# Fitting an antibody to phage tail assembly chaperone G

The surface covered by this antibody Fv consists of helices and neighbouring loops on phage tail assembly chaperone G from Bacillaceae, and mixes hydrophobic, polar and charged side chains. All structures and outcomes here were computed, not measured.

Target: MQLTLKKLVGDDLQEVVYQPPFVSARHHRKLLEFESEIDYSDMGLEETDKLVNFVCDVYGNQFNVDDFYDGIASHELVNTITSVFYFVRTGQAPTVNKEGNDQGKS

Starting antibody: VH: QVQLVQSGAEVKKPGESVKVSCKASGYTLTLIIIHWVRQAPGQGLEWMGWIQLLLGIIQYNEKFKGRVTITADKSTSTAYMELSSLRSEDTAVYYCARSHKLSLYWGQGTTVTVSS VL: DIQMTQSPSSLSASVGDRVTITCKASQNIDKYVAWYQQKPGKAPKLLISSANKLQSGVPSRFSGSGSGTDFTLTISSLQPEDFATYFCQQFYSYSLTFGQGTKVEIK

Here is the predicted structure of the unmutated complex.
Amino acid sequence: MQLTLKKLVGDDLQEVVYQPPFVSARHHRKLLEFESEIDYSDMGLEETDKLVNFVCDVYGNQFNVDDFYDGIASHELVNTITSVFYFVRTGQAPTVNKEGNDQGKS
Amino acid sequence: QVQLVQSGAEVKKPGESVKVSCKASGYTLTLIIIHWVRQAPGQGLEWMGWIQLLLGIIQYNEKFKGRVTITADKSTSTAYMELSSLRSEDTAVYYCARSHKLSLYWGQGTTVTVSS
Amino acid sequence: DIQMTQSPSSLSASVGDRVTITCKASQNIDKYVAWYQQKPGKAPKLLISSANKLQSGVPSRFSGSGSGTDFTLTISSLQPEDFATYFCQQFYSYSLTFGQGTKVEIK
Repeated sequence: MQLTLKKLVGDDLQEVVYQPPFVSARHHRKLLEFESEIDYSDMGLEETDKLVNFVCDVYGNQFNVDDFYDGIASHELVNTITSVFYFVRTGQAPTVNKEGNDQGKS
Repeated sequence: QVQLVQSGAEVKKPGESVKVSCKASGYTLTLIIIHWVRQAPGQGLEWMGWIQLLLGIIQYNEKFKGRVTITADKSTSTAYMELSSLRSEDTAVYYCARSHKLSLYWGQGTTVTVSS
Repeated sequence: DIQMTQSPSSLSASVGDRVTITCKASQNIDKYVAWYQQKPGKAPKLLISSANKLQSGVPSRFSGSGSGTDFTLTISSLQPEDFATYFCQQFYSYSLTFGQGTKVEIK
């Protein structure tokens, strides 16, 4: 499960690629706790920060919350969190079936 | 808060396909997961798979893999379940249900009748 | 897959009776069980989440208990409108499984 963050190195904006070192049963348990408690249809800043902290933990804290928020495109935030959750649940990177593919619709 | 409205009843012949829609309406739907569950007459509930509406991330029950296709259209907040090569045993009520705090909130159901 | 075994498969009871329905998981699922009521011709309705959390709008005569592998739904004083089939469902795994259902008949 590859995660790419943009990071300033000197004056250059570079891409740094991360892999989760080891997804544990503790990660799975923590995810169940979030899913039992958080209303994902009505999330504020505190809830989002909890989910981002969890993403950092899954990646062995190779980056912190600030690195994540500064390095992820704003439109990729929810997608990235969702993909990490899927990876923790299944051990696999997500596969996407899209509605609206011309070959699949016509 | 989030409501699920399914498409109307279908009558099909063996060998045909059916596509059931499930429109999610309400407030923010970004992380909503839609499950598909069916119930044959007088039978229990059988999970078919789920899709995450925003990204279309999916998981199928292996029993149905190869005959079922679950998709989503995020512009309309609608999930779809298509079941192909229908048999009389596929006669059932097909439900969509959203997950919320590790439980399910159900749509009204769609009756699919497969008869010659 | 996590198997959910419900007991009994059916029961008959009188108005005012205490009704107990049990559900057993094939492995430890912590508290991650939900209970649903289904009336004839209707979609299932959520009663209890996370083993013991009563849903808003559900009468207080319904309660849930248990953890690990053994779970119970209790109706403290059965009412005529409680005629229905009741299902447990595990959410520990995202490959969902349901108990086979318990049909409650009112005399």

Numbering is sequential along each chain, and antibody residues are marked heavy-chain or light-chain. Each design was made from the best so far, called the baseline.

## 1. Heavy-chain L31D

Heavy-chain Leu31 rested against target Tyr40 and Val78. The L31D variant was predicted to bind about as well as the baseline, which stayed. Aspartate only grazed Val78 and Thr82, but new contacts elsewhere may have compensated.

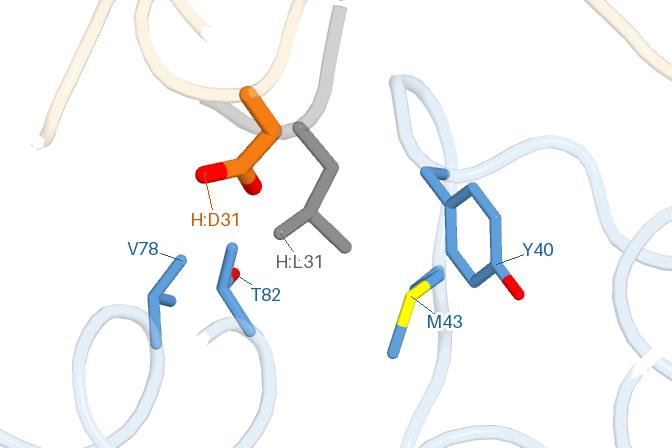
Heavy-chain L31D, old side chain gray and new orange, with target Tyr40 and Val78 in blue. Dashes in these pictures mark polar contacts in a single prediction; the text follows the consensus of the predictions, so the two can differ.

## 2. Heavy-chain Q52P

Heavy-chain Gln52 touched target Thr82. Q52P was computed to be neutral for binding and was not kept. Proline still met Thr82 although the antibody shifted, suggesting some tolerance here.

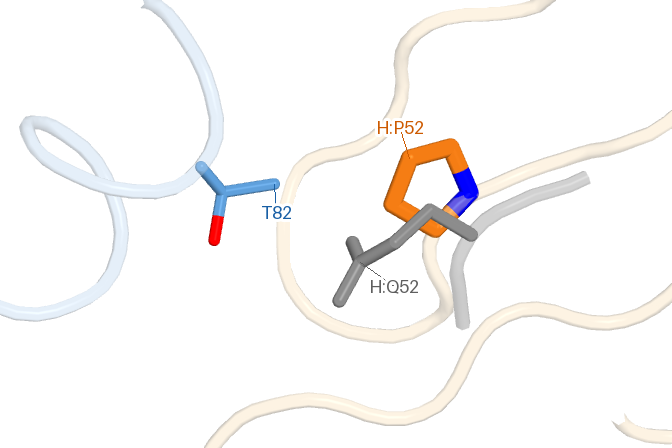
Heavy-chain Q52P with target Thr82.

## 3. Heavy-chain L102Y/light-chain S50L

Heavy-chain Leu102 lay against target Leu32, Glu35 and Ser36, while light-chain Ser50 brushed Ser36. Predicted association was strongly disfavored relative to the baseline. No reliable arrangement emerged, so crowding around Ser36 by the larger side chains is only a guess.

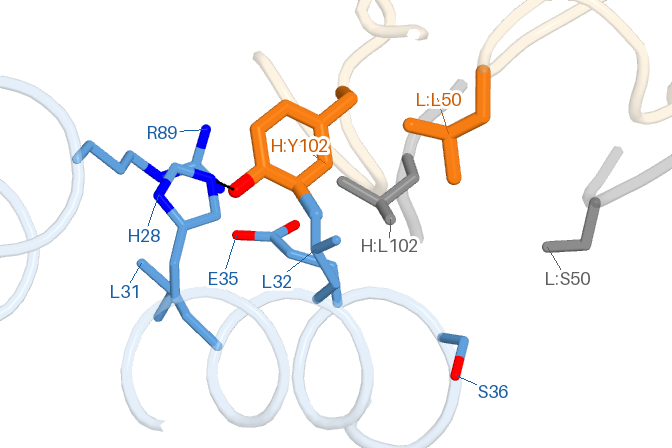
Heavy-chain L102Y/light-chain S50L with target Leu32, Glu35 and Ser36.

## 4. Heavy-chain G56E/light-chain Y32R

Heavy-chain Gly56 skimmed target Thr95, Val96 and Asn97, and light-chain Tyr32 leaned on target Leu32. This variant was predicted to bind far worse. The antibody could not be placed confidently, though either new charge might have been costly beside hydrophobic residues.

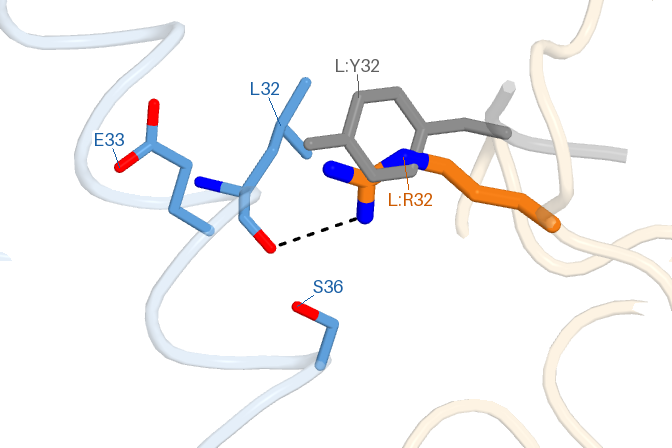
Light-chain Y32R with target Leu32, Glu33 and Ser36.

## 5. Light-chain Y32W/F91E

Light-chain Tyr32 and Phe91 both met target Leu32, the phenylalanine only faintly. The pair was computed to be highly unfavorable for binding. With no dependable structure, contacts could not explain the result or separate the mutations.

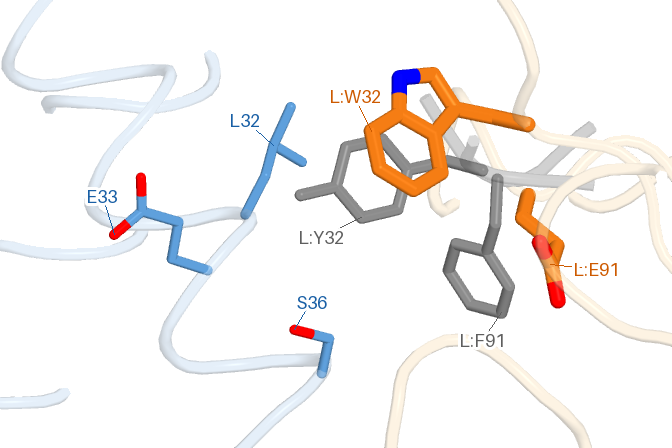
Light-chain Y32W/F91E with target Leu32, Glu33 and Ser36.

## 6. Heavy-chain L55W/light-chain Y94W

Heavy-chain Leu55 contacted target Asn79 and Thr82; light-chain Tyr94 touched target Arg89 and hydrogen-bonded to Glu35. Modelled association was on par with the baseline, which stood. The heavy-chain tryptophan met Val78 and Asn79, and the light-chain one preserved tyrosine's contacts, probably because both rings carry a hydrogen-bond donor.

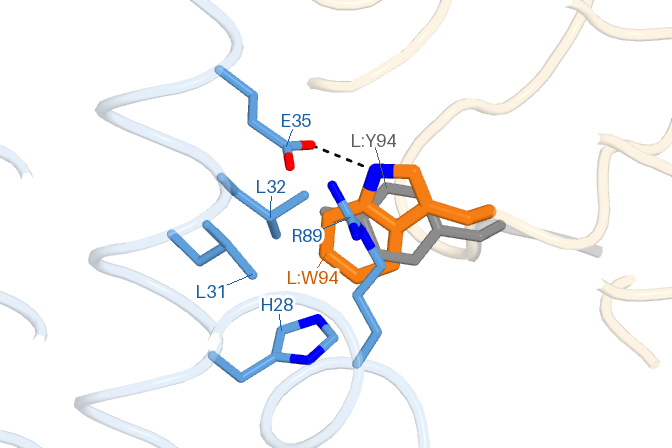
Light-chain Y94W with target Glu35 and Arg89.

## 7. Heavy-chain I57F/light-chain Y32W

Heavy-chain Ile57 sat against target Tyr86 and Pro94, and light-chain Tyr32 against target Leu32. This variant was predicted to bind better and became the baseline.

Phenylalanine touched target Thr82, Ser83, Pro94 and Val96, while tryptophan spread across Leu32, Glu33 and Ser36. Broader coverage by either ring may have helped. Since Y32W was accommodated here, F91E became the likelier culprit in design 5.

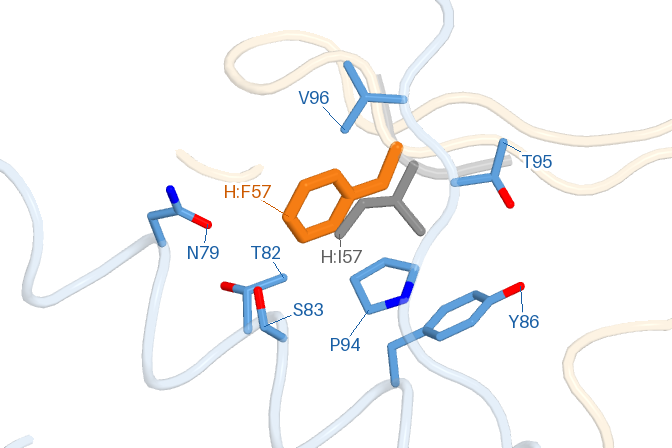
Heavy-chain I57F with target Thr82, Ser83, Tyr86 and Pro94.

## 8. Heavy-chain L31F/L54N

Heavy-chain Leu31 now rested on target Tyr40 alone, and heavy-chain Leu54 had no consistent partner. The pair was computed to be favorable for binding and was carried forward.

Phenylalanine reached target Tyr40, Met43, Val78 and Ile81, while asparagine found no lasting contact. Better filling of that hydrophobic patch is a plausible cause, although neither mutation was tested alone.

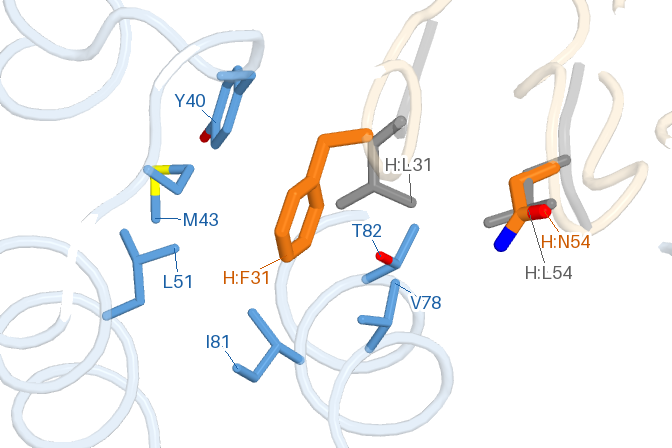
Heavy-chain L31F/L54N with target Tyr40, Met43, Val78 and Ile81.

## 9. Heavy-chain F57I/L102T

Heavy-chain Phe57 covered target Thr82, Ser83, Pro94 and Val96; heavy-chain Leu102 covered target Leu32, Glu35 and Ser36. Predicted association was heavily disfavored relative to the baseline.

Isoleucine returned to Tyr86 and Pro94, threonine lost Leu32, and hydrogen bonds to target Tyr86 and Asn97 disappeared elsewhere. Short, polar threonine probably replaced leucine poorly, but the reversion may also have contributed.

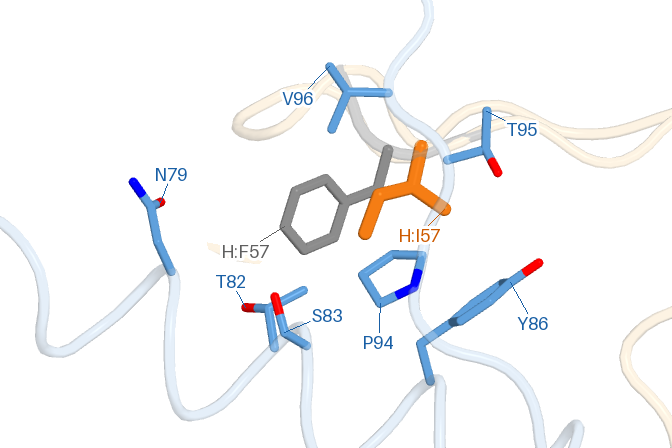
Heavy-chain F57I with target Thr82, Tyr86 and Pro94.

## 10. Heavy-chain F57A

Heavy-chain Phe57 still spanned target Thr82, Ser83, Pro94 and Val96. The F57A variant was predicted to bind better and became the baseline.

Alanine touched target Tyr86 and Pro94. Nearby, heavy-chain Gln52 gained a hydrogen bond to target Arg89, and heavy-chain Asn54 gained them to Asn79 and Thr82. Removing bulk apparently let the loop settle, so a residue's own contacts can matter less than what it allows its neighbours to do.

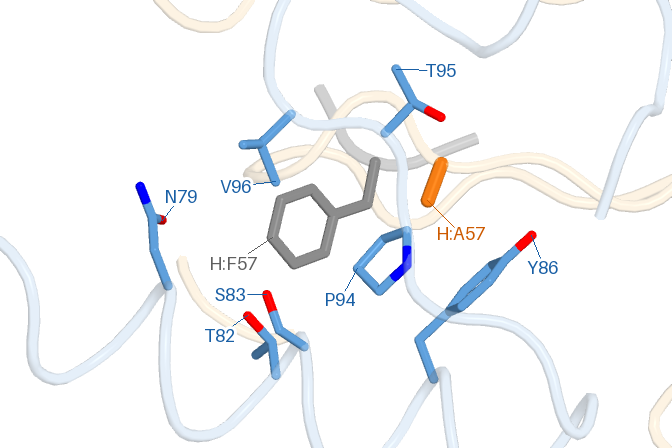
Heavy-chain F57A with target Thr82, Tyr86 and Pro94.

## 11. Heavy-chain K101L/L102G

Heavy-chain Lys101 lay along target Ser36 and Asp39, and heavy-chain Leu102 along Leu32, Glu35 and Ser36. The pair was computed to be unfavorable for binding.

Both new residues formed backbone hydrogen bonds with target Glu35, and the new leucine touched Glu37 and Asp39. That apparently did not repay the packing that glycine gave up, or a lost salt bridge between light-chain Lys31 and target Glu33.

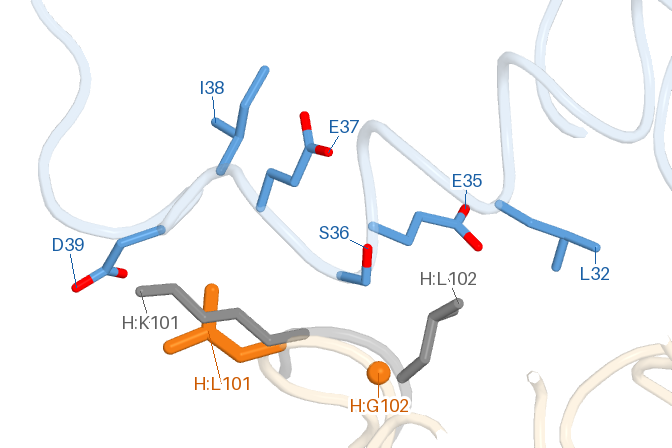
Heavy-chain K101L/L102G with target Leu32, Glu35 and Asp39.

## 12. Heavy-chain F31T/light-chain Y92H

Heavy-chain Phe31 nestled among target Tyr40, Leu51, Val78 and Thr82. Light-chain Tyr92 touched target His28 and Leu32, with a backbone hydrogen bond to His28. Modelled association fell far below the baseline.

Threonine scarcely reached its patch, histidine retained only Leu32, and heavy-chain contacts with target Thr82 and Tyr86 were lost elsewhere. Either smaller side chain could have loosened the interface.

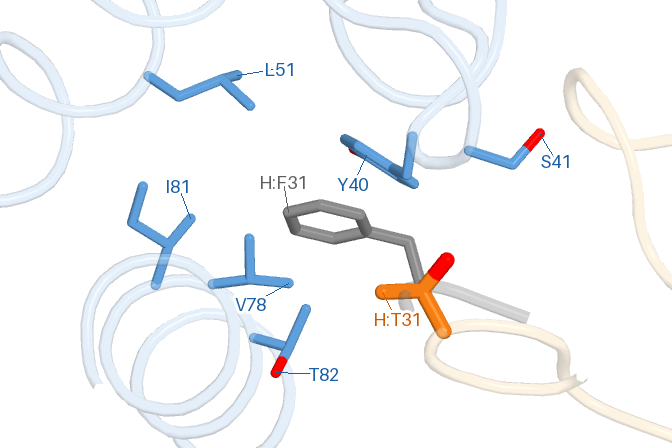
Heavy-chain F31T with target Tyr40, Leu51 and Val78.

## 13. Heavy-chain I58V/light-chain W32F

Heavy-chain Ile58 made a backbone hydrogen bond to target Tyr86, and light-chain Trp32 covered target Leu32, Glu33 and Ser36. This variant was predicted to bind better, and both mutations were kept.

Valine preserved the hydrogen bond, phenylalanine retained Leu32 and Glu33, and light-chain Asp30 gained a salt bridge to target Arg29. Trimming either side chain may have allowed that pairing.

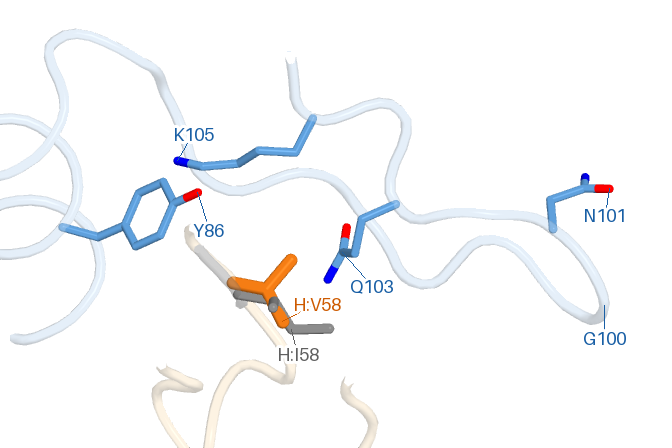
Heavy-chain I58V with target Tyr86.

## 14. Light-chain Y92H

Light-chain Tyr92 still engaged target His28 and Leu32. Y92H alone was computed to be neutral for binding and was not adopted. Histidine again kept only Leu32, suggesting that the His28 contact was dispensable and that F31T drove the loss in design 12.

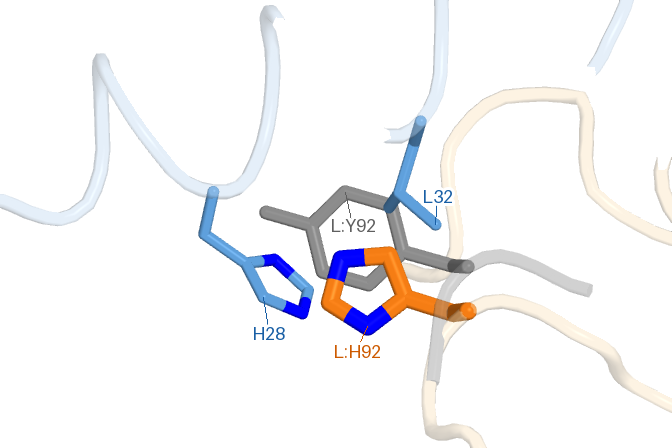
Light-chain Y92H with target His28 and Leu32.

## 15. Heavy-chain Y27F/L55K

Heavy-chain Tyr27 grazed target Ser41, while heavy-chain Leu55 fitted against Asn79, Thr82, Ser83 and Pro94. Predicted association was strongly disfavored relative to the baseline.

Phenylalanine had no stable partner and lysine kept only Asn79. The antibody shifted, losing hydrogen bonds to target Thr82 and Arg89. Since tryptophan had been tolerated in place of this leucine, lysine's charge is a reasonable suspect, though it was not isolated.

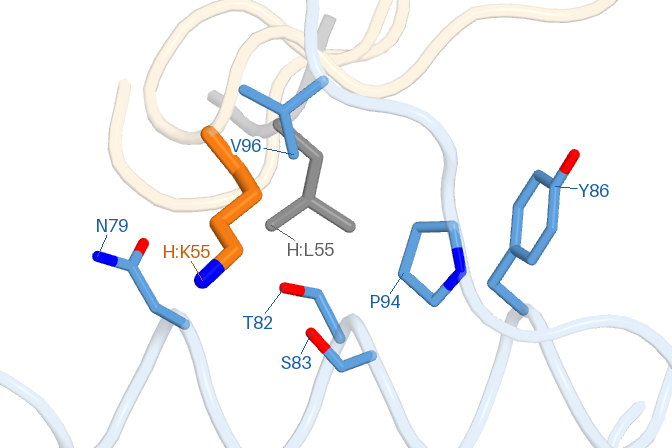
Heavy-chain L55K with target Asn79, Thr82, Ser83 and Pro94.

## 16. Heavy-chain N54D/Q59R

Heavy-chain Asn54 hydrogen-bonded to target Asn79 and Thr82, and heavy-chain Gln59 brushed target Thr90. This variant was predicted to bind worse.

Arginine settled against Thr90, while aspartate stayed on Thr82 but lost the hydrogen bonds. Unlike asparagine, its side chain cannot donate them, which may explain the pair's decline.

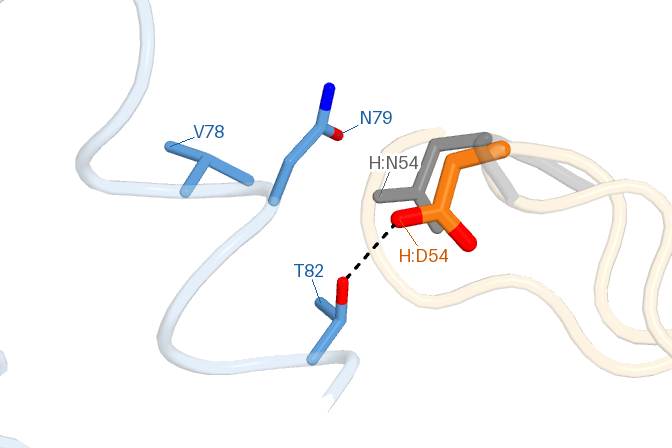
Heavy-chain N54D with target Asn79 and Thr82.

## The resulting antibody

Design 13 was best overall, with far better predicted binding than the start. It carried heavy-chain L31F/L54N/I57A/I58V and light-chain Y32F.

Final antibody: VH: QVQLVQSGAEVKKPGESVKVSCKASGYTLTFIIIHWVRQAPGQGLEWMGWIQLNLGAVQYNEKFKGRVTITADKSTSTAYMELSSLRSEDTAVYYCARSHKLSLYWGQGTTVTVSS VL: DIQMTQSPSSLSASVGDRVTITCKASQNIDKFVAWYQQKPGKAPKLLISSANKLQSGVPSRFSGSGSGTDFTLTISSLQPEDFATYFCQQFYSYSLTFGQGTKVEIK

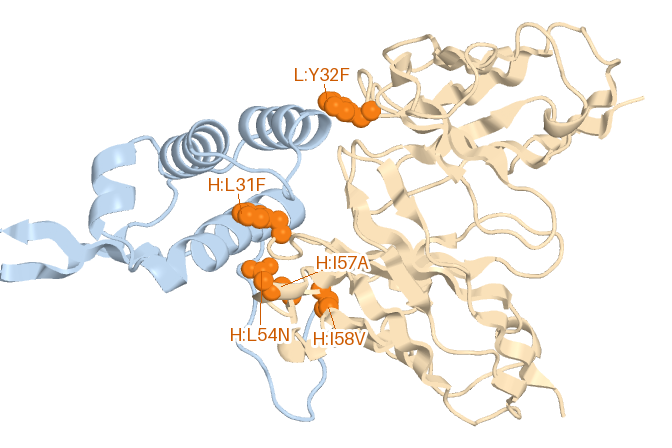
The final complex, with the target pale blue, the antibody pale orange and side chains that differ from the start as orange spheres.

## What this target wants

On the heavy chain, the predictions favor a large hydrophobic residue at 31, facing target Tyr40, Met43, Leu51 and Val78. Along the target helix from Asn79 to Tyr86, they favor heavy-chain asparagine at 54, a nonpolar residue at 55 and a small alanine at 57. Heavy-chain Lys101 suits the acidic stretch around target Glu37 and Asp39, with heavy-chain Leu102 covering target Leu32.

On the light chain, they favor an aromatic ring at 32 against target Leu32, a hydrogen-bond-donating ring at 94 for target Glu35, and complementary charges facing target Arg29, Glu33 and Glu37.

The cautions come from paired mutations and are less certain. The predictions discourage replacing heavy-chain Leu102, putting threonine at heavy-chain 31, and introducing charge at heavy-chain 54 to 56 or light-chain 32 and 91.